User: The target is the bacterial aminoacrylate peracid reductase RutC.

Target sequence: MARPVRVGNLVEVSGTAAADEQGNILGGDDYYEQTKAALRIIGEGLGQLGAFLEHVVRTRVYLRDPGRWEDAGRAHGEVFGQIRPANTIVGVAGFVDPRILVEVEATAVVEES

Starting antibody Fv, with each chain numbered sequentially: VH: EVQLVESGGGLVQPGGSLRLSCAASEFNLSDYAMSWVRQAPGKGLEWVSVIAVGDTTFYADSVKGRFTISRDSSKNTLYLQMNSLRAEDTAVYYCARLEDGYYFYYWGQGTLVTVSS VL: DIQMTQPPSPLFASVGDRVTITCRASQSVAFYLAWYQQKPGKAPKLLIYKADELASGVPSRFSGSGSETEFTLTISSLQPDDFATYYCQQYLLRPWTFGQGTKVEIK

Computed backbone of the complex, before any changes:
Amino acid sequence: MARPVRVGNLVEVSGTAAADEQGNILGGDDYYEQTKAALRIIGEGLGQLGAFLEHVVRTRVYLRDPGRWEDAGRAHGEVFGQIRPANTIVGVAGFVDPRILVEVEATAVVEES
Amino acid sequence: EVQLVESGGGLVQPGGSLRLSCAASEFNLSDYAMSWVRQAPGKGLEWVSVIAVGDTTFYADSVKGRFTISRDSSKNTLYLQMNSLRAEDTAVYYCARLEDGYYFYYWGQGTLVTVSS
Amino acid sequence: DIQMTQPPSPLFASVGDRVTITCRASQSVAFYLAWYQQKPGKAPKLLIYKADELASGVPSRFSGSGSETEFTLTISSLQPDDFATYYCQQYLLRPWTFGQGTKVEIK
């Protein structure tokens, strides 16, 4: 579950894994599918605080294996290809749950159109 | 049993103004993004405007500058103020509640606005 | 703006038929795709969100599939209550846009 925080127009979404409320891993053993699921969860958290994906200015993608960056990058690009937040993809030593391959965090700034 | 009831539609001449209301029940309207969606007779659906949680507003280009979305939490009511109306604004206007800020889960029954000489 | 295209209406079908309605986006909308049903004189009703998730109370004969630019709504066995117009809608980027609708009519 994403845990977003809002202060004024700034919304921060903590590191989000592809996990449901029961702890099941969504997307299996697949970097693309886990990234896609994590981004879905982030989008829901933004919406609950009055932001939309187009308000995202920053993303960070943490990978268990940075050699799989193209799979995670493809999922990221499907969502953010037109929004174009500042993005960082890095490898990490691991996650608390060994089934997690990817975590994503996001920062959004809400502006009126 | 979430309910949304639109009112305020009617016949108006081009250049005129009209205010639509949407009374909400069984939820606090300010806790959700709320939207107006319209449908011209015999045509498809068109998103018009949204007021997000926190009251930031957004408009379709076709209505920007002429329409204003707002809400009154004390009356649990959403509004659409429509100014400088044109024939192409003729439509049934639906009030809708967004789930997670994105998809239109609950809809009112609509109110007809006719803009004609 | 992201254009959503549905095949021209009407689509003629009989009770019991498997009905498939397609929807194409002019650019990727990932899985931010909803399907609505609308009957004459009534408000739209949400059927599917997130491309493939069934809204509460919607019969299991409805299903959604697809991602990115191509999406499909399927009715596995058409019932009399299913003669209606069906709209797809993207909700990735504003302005949120709908397809023009596909009317399912009795053959």
């Amino acid at each position: 579950m994403a845990r977003p925080v809002r202060v004024g127009n700034l919304v921060e979404v903590s590191g989000t894994a592809a996990a449901d409320e029961q702890g099941n891993i969504l997307g299996g053993d697949d970097y693309y599918e886990q990234t896609k699921a994590a981004l879905r969860i982030i989008g829901e958290g933004l919406g609950q605080l009055g932001a939309f994906l187009e308000h995202v200015v920053r993303t960070r993608v943490y990978l268990r294996d940075p050699g799989r960056w193209e799979d995670a990058g493809r999922a990221h690009g499907e969502v953010f290809g037109q929004i174009r937040p500042a993005n960082t993809i890095v490898g990490v030593a691991g996650f608390v749950d060994p089934r997690i391959l990817v975590e994503v965090e996001a920062t959004a700034v809400v502006e009126e159109s | 049993e979430v309910q949304l009831v639109e009112s305020g539609g009617g016949l108006v001449q081009p250049g005129g103004s009209l205010r639509l209301s949407c009374a909400a029940s069984e939820f606090n309207l300010s806790d959700y993004a709320m939207s107006w969606v319209r449908q011209a007779p015999g045509k498809g659906l068109e998103w018009v405007s949204v007021i997000a949680v926190g009251d930031t507003t957004f408009y379709a280009d076709s209505v920007k500058g002429r329409f204003t979305i707002s809400r009154d939490s004390s009356k649990n009511t959403l509004y659409l103020q429509m100014n400088s109306l044109r024939a192409e604004d003729t439509a049934v206007y639906y009030c809708a509640r967004l789930e997670d800020g994105y998809y239109f889960y609950y809809w009112g029954q609509g109110t007809l606005v006719t803009v004609s000489s | 703006d992201i254009q959503m295209t549905q095949p021209p209406s009407p689509l003629f079908a009989s009770v019991g038929d498997r009905v498939t309605i397609t929807c194409r986006a002019s650019q990727s909308v990932a899985f931010y795709l909803a399907w609505y049903q609308q009957k004459p004189g009534k408000a739209p009703k949400l059927l599917i969100y997130k491309a493939d998730e069934l809204a509460s109370g919607v019969p299991s004969r409805f299903s959604g599939s697809g991602s990115e630019t191509e999406f499909t709504l399927t009715i596995s066995s058409l019932q009399p209550d299913d003669f209606a117009t069906y709209y797809c809608q993207q909700y990735l980027l504003r302005p949120w846009t709908f397809g023009q609708g596909t009317k399912v009519e009795i053959k």

Model: All structures here are computed, and the effects on binding are estimates that no experiment has tested.

User: What does the replacement R94H in the light chain do?

Model: It makes a better predicted binder. In CDR-L3, light Arg94 forms a salt bridge and a backbone hydrogen bond with the target's Glu54. Histidine keeps the backbone bond, trades the salt bridge for a side-chain hydrogen bond, and also rests against target Phe52. A compact polar ring probably suits these neighbors better than a long, flexible side chain. Elsewhere, light Tyr32 loses its hydrogen bond to the backbone of target Leu39. This variant becomes the parent.

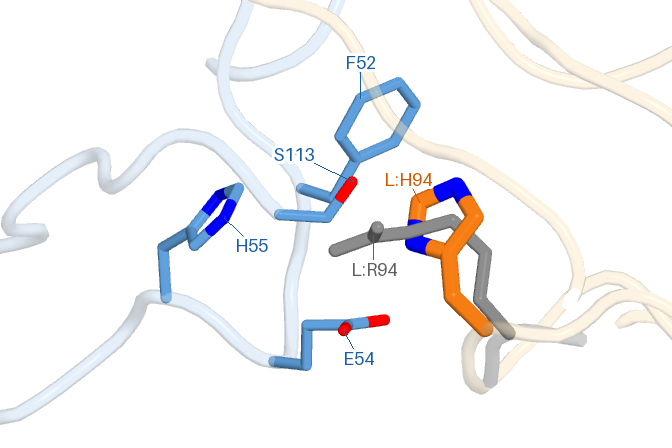
Light R94H is shown with the old side chain in gray, the new one in orange, and target residues, including Phe52 and Glu54, in blue. The close-ups each come from a single predicted structure, whose polar contacts are dashed; the discussion ignores those that don't recur across predictions.

User: How does heavy V53P compare with that parent?

Model: It comes out behind in the prediction. Heavy Val53, in CDR-H2, only grazes the target around Gly47 to Gly50, and proline does no more. Further along the heavy chain, Thr56, Phe58 and Tyr59 lose contacts with target Glu112 and Ser113. Proline's constrained backbone may shift the loop, so valine stays.

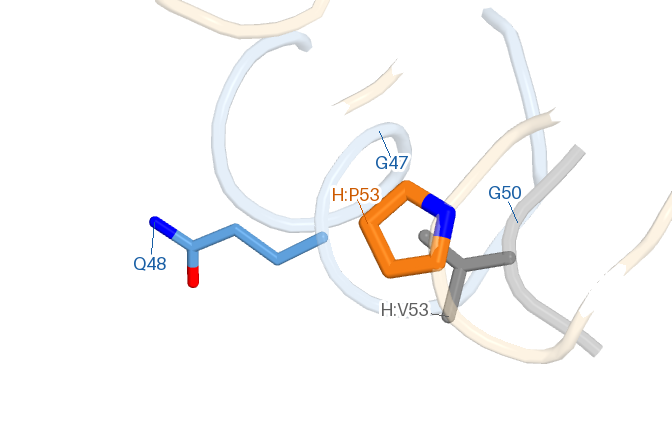
Heavy V53P is shown beside target Gly47, Gln48 and Gly50.

User: What about light H94Y?

Model: This variant is a far poorer predicted binder. The parent's histidine touches target Phe52 and hydrogen-bonds to Glu54, but with tyrosine the modeled complex is too uncertain to describe. The larger ring may not fit, though there are no reliable contacts to confirm that.

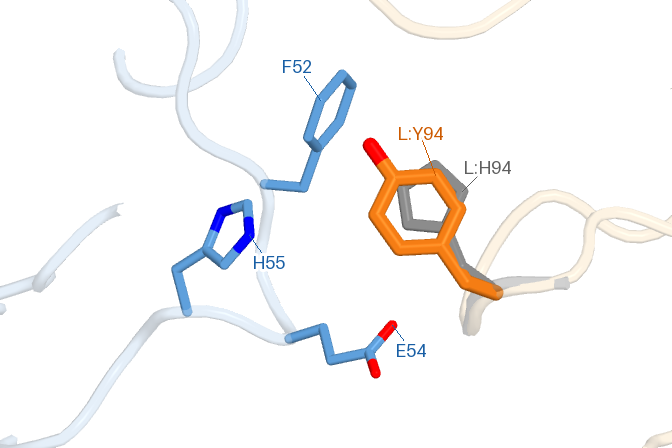
Light H94Y is shown near target Phe52, Glu54 and His55.

User: And heavy G101K, in CDR-H3?

Model: The prediction puts it far behind the parent. Heavy Gly101 lies lightly against target Gly47 and Phe52. Lysine makes fuller contact with Gly47 and Gln48, yet the heavy chain loses contacts with target Glu112 and Ser113. The loop may need glycine's small size or backbone freedom to sit against this helix.

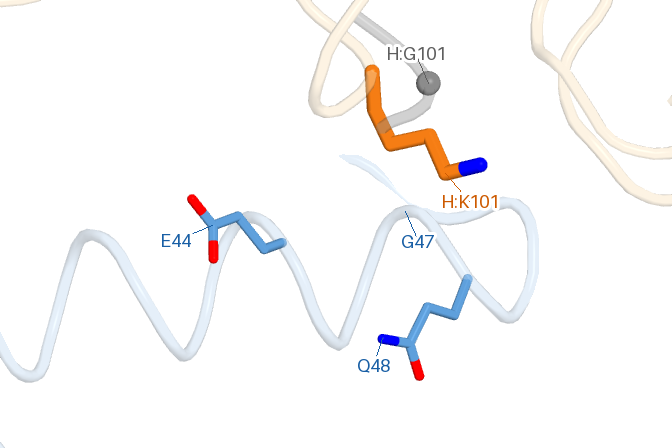
Heavy G101K is shown with target Glu44, Gly47 and Gln48.

User: What happens with light F31I?

Model: The result is a poorer predicted binder. Light Phe31, in CDR-L1, lies against Lys36 and Arg40, a turn apart on a target helix. Isoleucine reaches only Arg40. A broad aromatic face can cover the long stems of both basic residues, which a shorter, branched side chain seems unable to do.

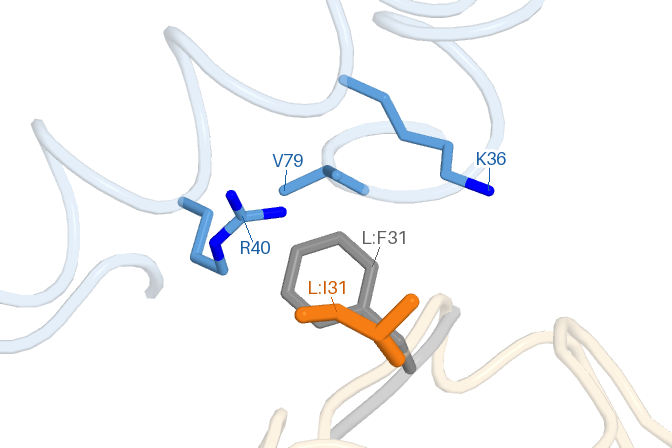
Light F31I is shown facing target Lys36, Arg40 and Val79.

User: How does the neighboring replacement, light Y32F, fare?

Model: It comes out ahead in the prediction. Either ring sits against target Leu53 and Val79. The tyrosine no longer bonds to Leu39 in the parent, so removing its hydroxyl plausibly spares an unpaired polar group a hydrophobic setting. The heavy chain's contacts shift too: Tyr103 gains a hydrogen bond to target Glu44, while Tyr102 loses one to the Leu53 backbone. Light Phe32 joins His94 in the parent.

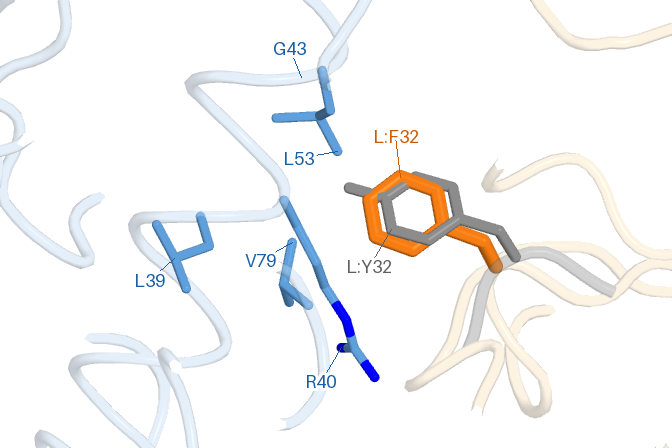
Light Y32F is shown among target Leu39, Leu53 and Val79.

User: What does light L92Y do?

Model: This variant is a better predicted binder. Light Leu92, in CDR-L3, only brushes target Leu53, Glu54 and Val79. Tyrosine settles against Leu53, Val79 and Gln82, and hydrogen-bonds to the Val79 backbone. Light Gln27 and Ser28 also gain hydrogen bonds to Gln82, although Ser28 gives up one to target Glu78. The ring appears to fill underused space while placing its hydroxyl by a partner. The parent now carries Tyr92 as well.

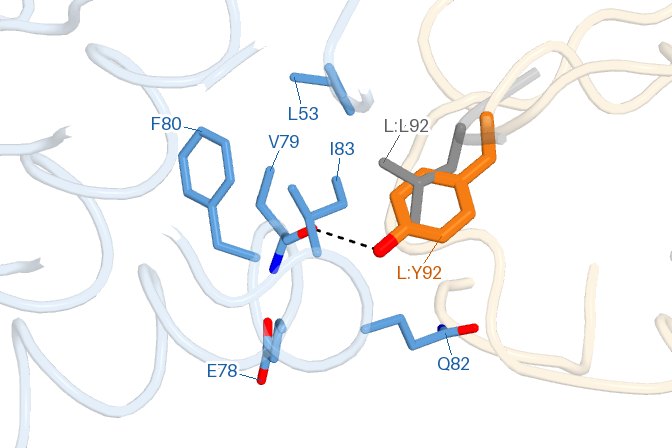
Light L92Y is shown with target Leu53, Val79 and Gln82.

User: Does heavy D100P change anything?

Model: It comes out about level with the parent in the prediction. Heavy Asp100, in CDR-H3, hydrogen-bonds to target Gln48 but sits close to the like-charged Glu44. Proline touches both residues without the charge or the bond, so relief from repulsion may offset the lost interaction. Heavy Tyr102 also moves its hydrogen bond from target Gly43 to Ala51. The parent keeps aspartate.

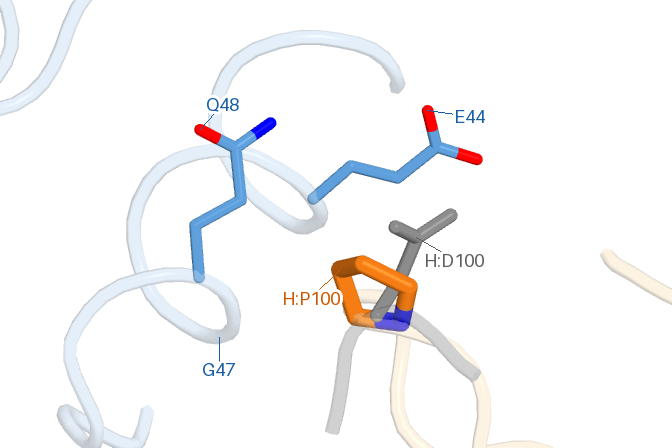
Heavy D100P is shown beside target Glu44, Gly47 and Gln48.

User: How about light Y92T?

Model: Threonine makes a much poorer predicted binder. It only skims target Leu53 and Glu54, giving up tyrosine's contacts with Val79 and Gln82. The hydrogen bonds from light Gln27 and Ser28 to Gln82 disappear too. Threonine has a hydroxyl, but it is probably too short to bring it to the Val79 backbone.

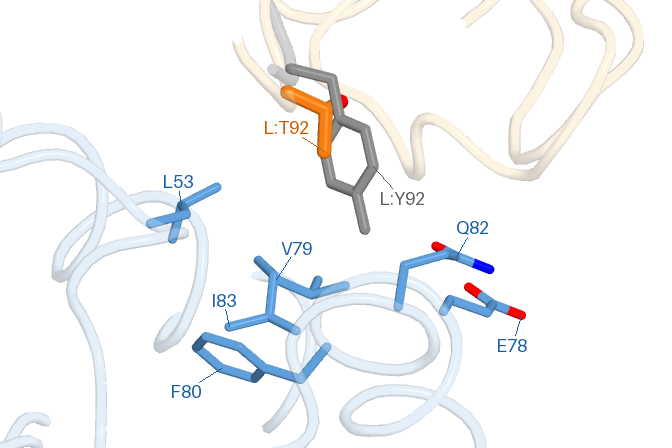
Light Y92T is shown near target Leu53, Val79 and Gln82.

User: Where does light F31L land?

Model: It falls far behind in the prediction. In this parent, light Phe31 touches target Val79 as well as Lys36 and Arg40. Leucine keeps the basic residues but misses Val79, and light Asp52 and Glu53, in CDR-L2, lose their salt bridges to Arg40. The flat ring may help position that arginine for its acidic partners.

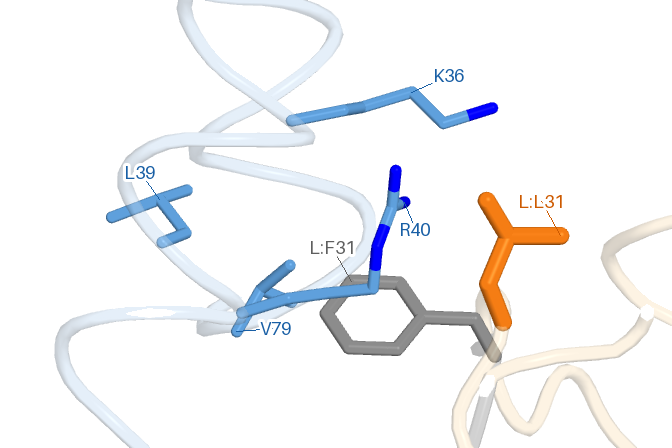
Light F31L is shown with target Lys36, Arg40 and Val79.

User: What is the effect of light H94I?

Model: The variant is a far poorer predicted binder. Isoleucine preserves the contact with target Phe52 and the backbone hydrogen bond to Glu54, but its side chain cannot hydrogen-bond as histidine's does. Heavy Tyr102 also loses its hold on target Gly43. Together with the arginine and tyrosine results, this suggests that the position needs both polarity and a compact shape.

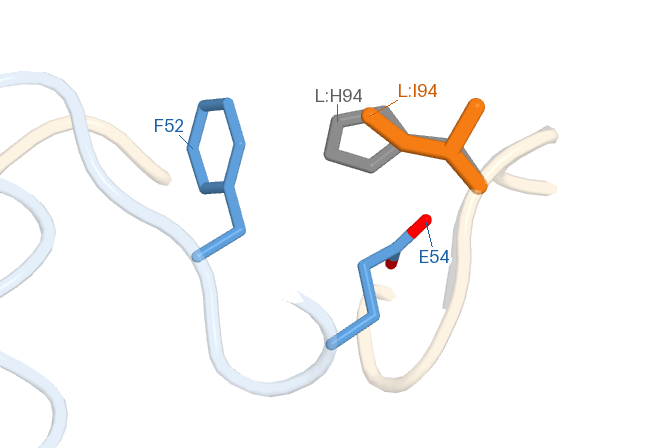
Light H94I is shown next to target Phe52 and Glu54.

User: And light Y92W?

Model: Tryptophan comes out well behind in the prediction, by a large margin. It still covers target Leu53 and Val79 and now reaches Ile83, but it loses tyrosine's contact with Gln82 and the hydrogen bond to the Val79 backbone. More aromatic surface apparently cannot make up for a well-placed hydroxyl.

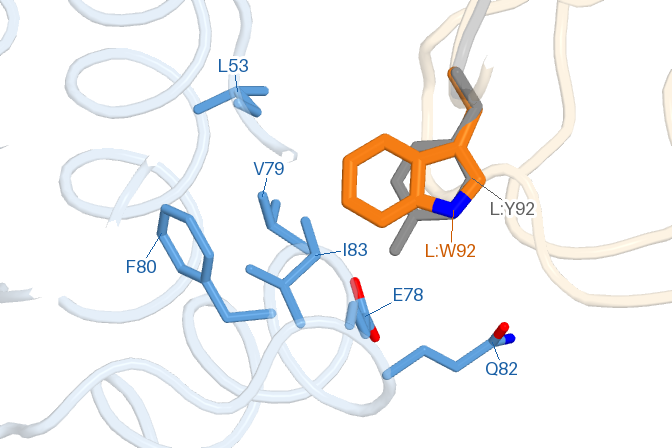
Light Y92W is shown with target Leu53, Val79, Gln82 and Ile83.

User: How does light F31V compare?

Model: It is a much poorer predicted binder than the parent. Of phenylalanine's target partners, valine retains Arg40 and loses Lys36 and Val79. The salt bridges from light Asp52 and Glu53 to Arg40 vanish, as they do with leucine. Hydrophobicity without the ring's reach seems insufficient here.

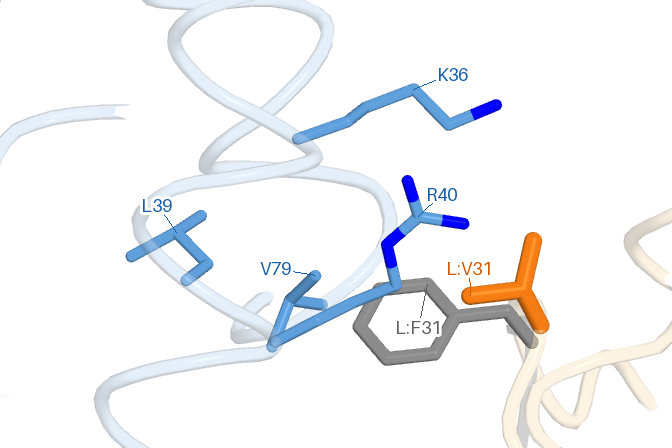
Light F31V is shown facing target Lys36, Arg40 and Val79.

User: What about a polar side chain there, with light F31N?

Model: The prediction places this variant far behind. Asparagine also touches only target Arg40, leaving Lys36 and Val79 uncovered by this position. Light Glu68, in the framework, gains a salt bridge to Lys36, but light Lys50 and Asp52 lose contacts with Arg40. Every replacement tried for Phe31 is smaller and non-aromatic, so the lost ring is the likely common cause.

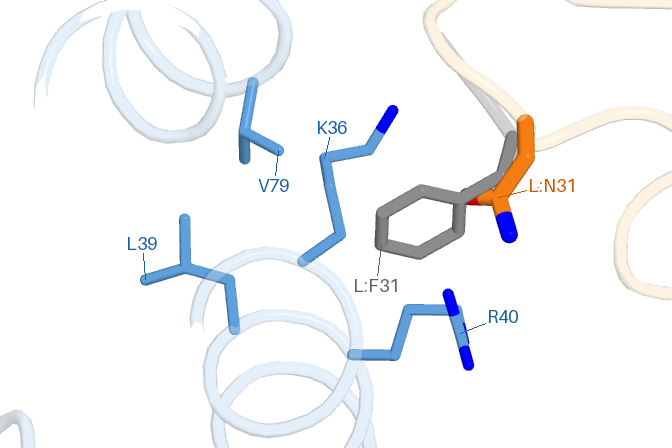
Light F31N is shown near target Lys36, Arg40 and Val79.

User: What does heavy Y103W do?

Model: It gives a far poorer predicted binder. Heavy Tyr103, in CDR-H3, leans on target Glu44 and hydrogen-bonds to it. Tryptophan hardly meets that glutamate, and light Lys50 loses its close contact with target Arg40. The indole has a hydrogen-bond donor, but presumably holds it in the wrong place for this carboxylate.

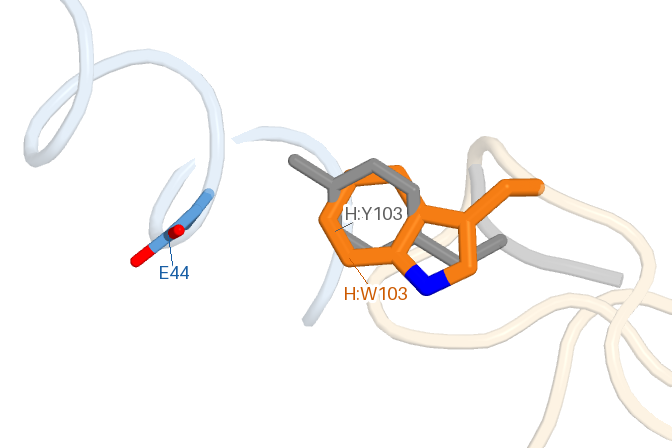
Heavy Y103W is shown beside target Glu44.

User: How does light Y92Q fare?

Model: Glutamine leaves the variant far behind in the prediction. It keeps the hydrogen bond to the backbone of target Val79, but loses the ring's close fit against Leu53, Val79 and Gln82. Light Gln27 and Ser28 also stop bonding to Gln82. Tryptophan offers a ring without the bond and glutamine the bond without a ring, which suggests that this site needs both.

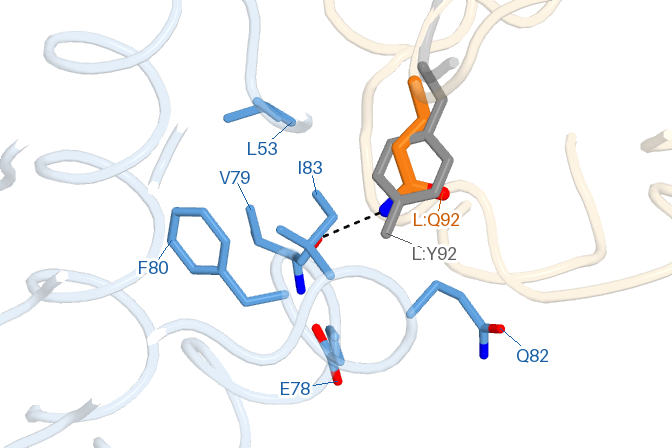
Light Y92Q is shown among target Leu53, Val79 and Gln82.

User: What happens with light F32Y in this parent?

Model: Restoring tyrosine makes a poorer predicted binder. Phenylalanine contacts both target Leu53 and Val79, whereas tyrosine keeps only Leu53 and gains no hydrogen bond. This agrees with the earlier comparison, and again suggests that the hydroxyl is a burden in this hydrophobic spot.

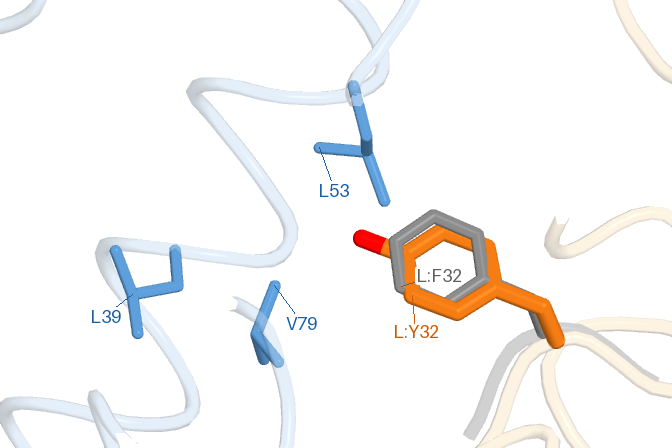
Light F32Y is shown with target Leu39, Leu53 and Val79.

User: Which design is best overall, and what does this target want from a binder?

Model: The best design combines light Y32F, L92Y and R94H with an unchanged heavy chain. It is a far better predicted binder than the starting antibody, and its interface is modeled with confidence.

Final sequence: VH: EVQLVESGGGLVQPGGSLRLSCAASEFNLSDYAMSWVRQAPGKGLEWVSVIAVGDTTFYADSVKGRFTISRDSSKNTLYLQMNSLRAEDTAVYYCARLEDGYYFYYWGQGTLVTVSS VL: DIQMTQPPSPLFASVGDRVTITCRASQSVAFFLAWYQQKPGKAPKLLIYKADELASGVPSRFSGSGSETEFTLTISSLQPDDFATYYCQQYYLHPWTFGQGTKVEIK

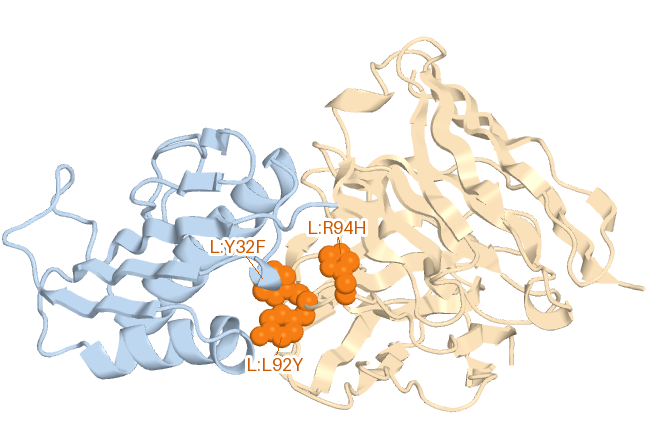
The final complex is shown with the target in pale blue, the binder in pale orange, and side chains that differ from the start as orange spheres.

The predictions favor a cluster of light-chain aromatic rings around target Val79, each with its own job. Phe31 extends to Lys36 and Arg40, Phe32 offers a nonpolar ring to Leu53, and Tyr92 combines close contact with a backbone hydrogen bond. At light position 94, they favor histidine, compact and polar, beside target Phe52 and Glu54.

In the heavy chain, they favor Tyr103 bonding to target Glu44, glycine over lysine at 101, and valine over proline at 53, while 100 accepts aspartate or proline. Salt bridges from light Lys50 to Glu44, and from light Asp52 and Glu53 to Arg40, support the modeled interface, though no variant tests them directly.

The changes to avoid, according to the predictions, are shrinking light Phe31, adding a hydroxyl to light Phe32, putting tyrosine or isoleucine at light 94, and giving up either the ring or the hydrogen bond at light 92. Extra bulk is no substitute for fit, as tryptophan is disfavored at both light 92 and heavy 103.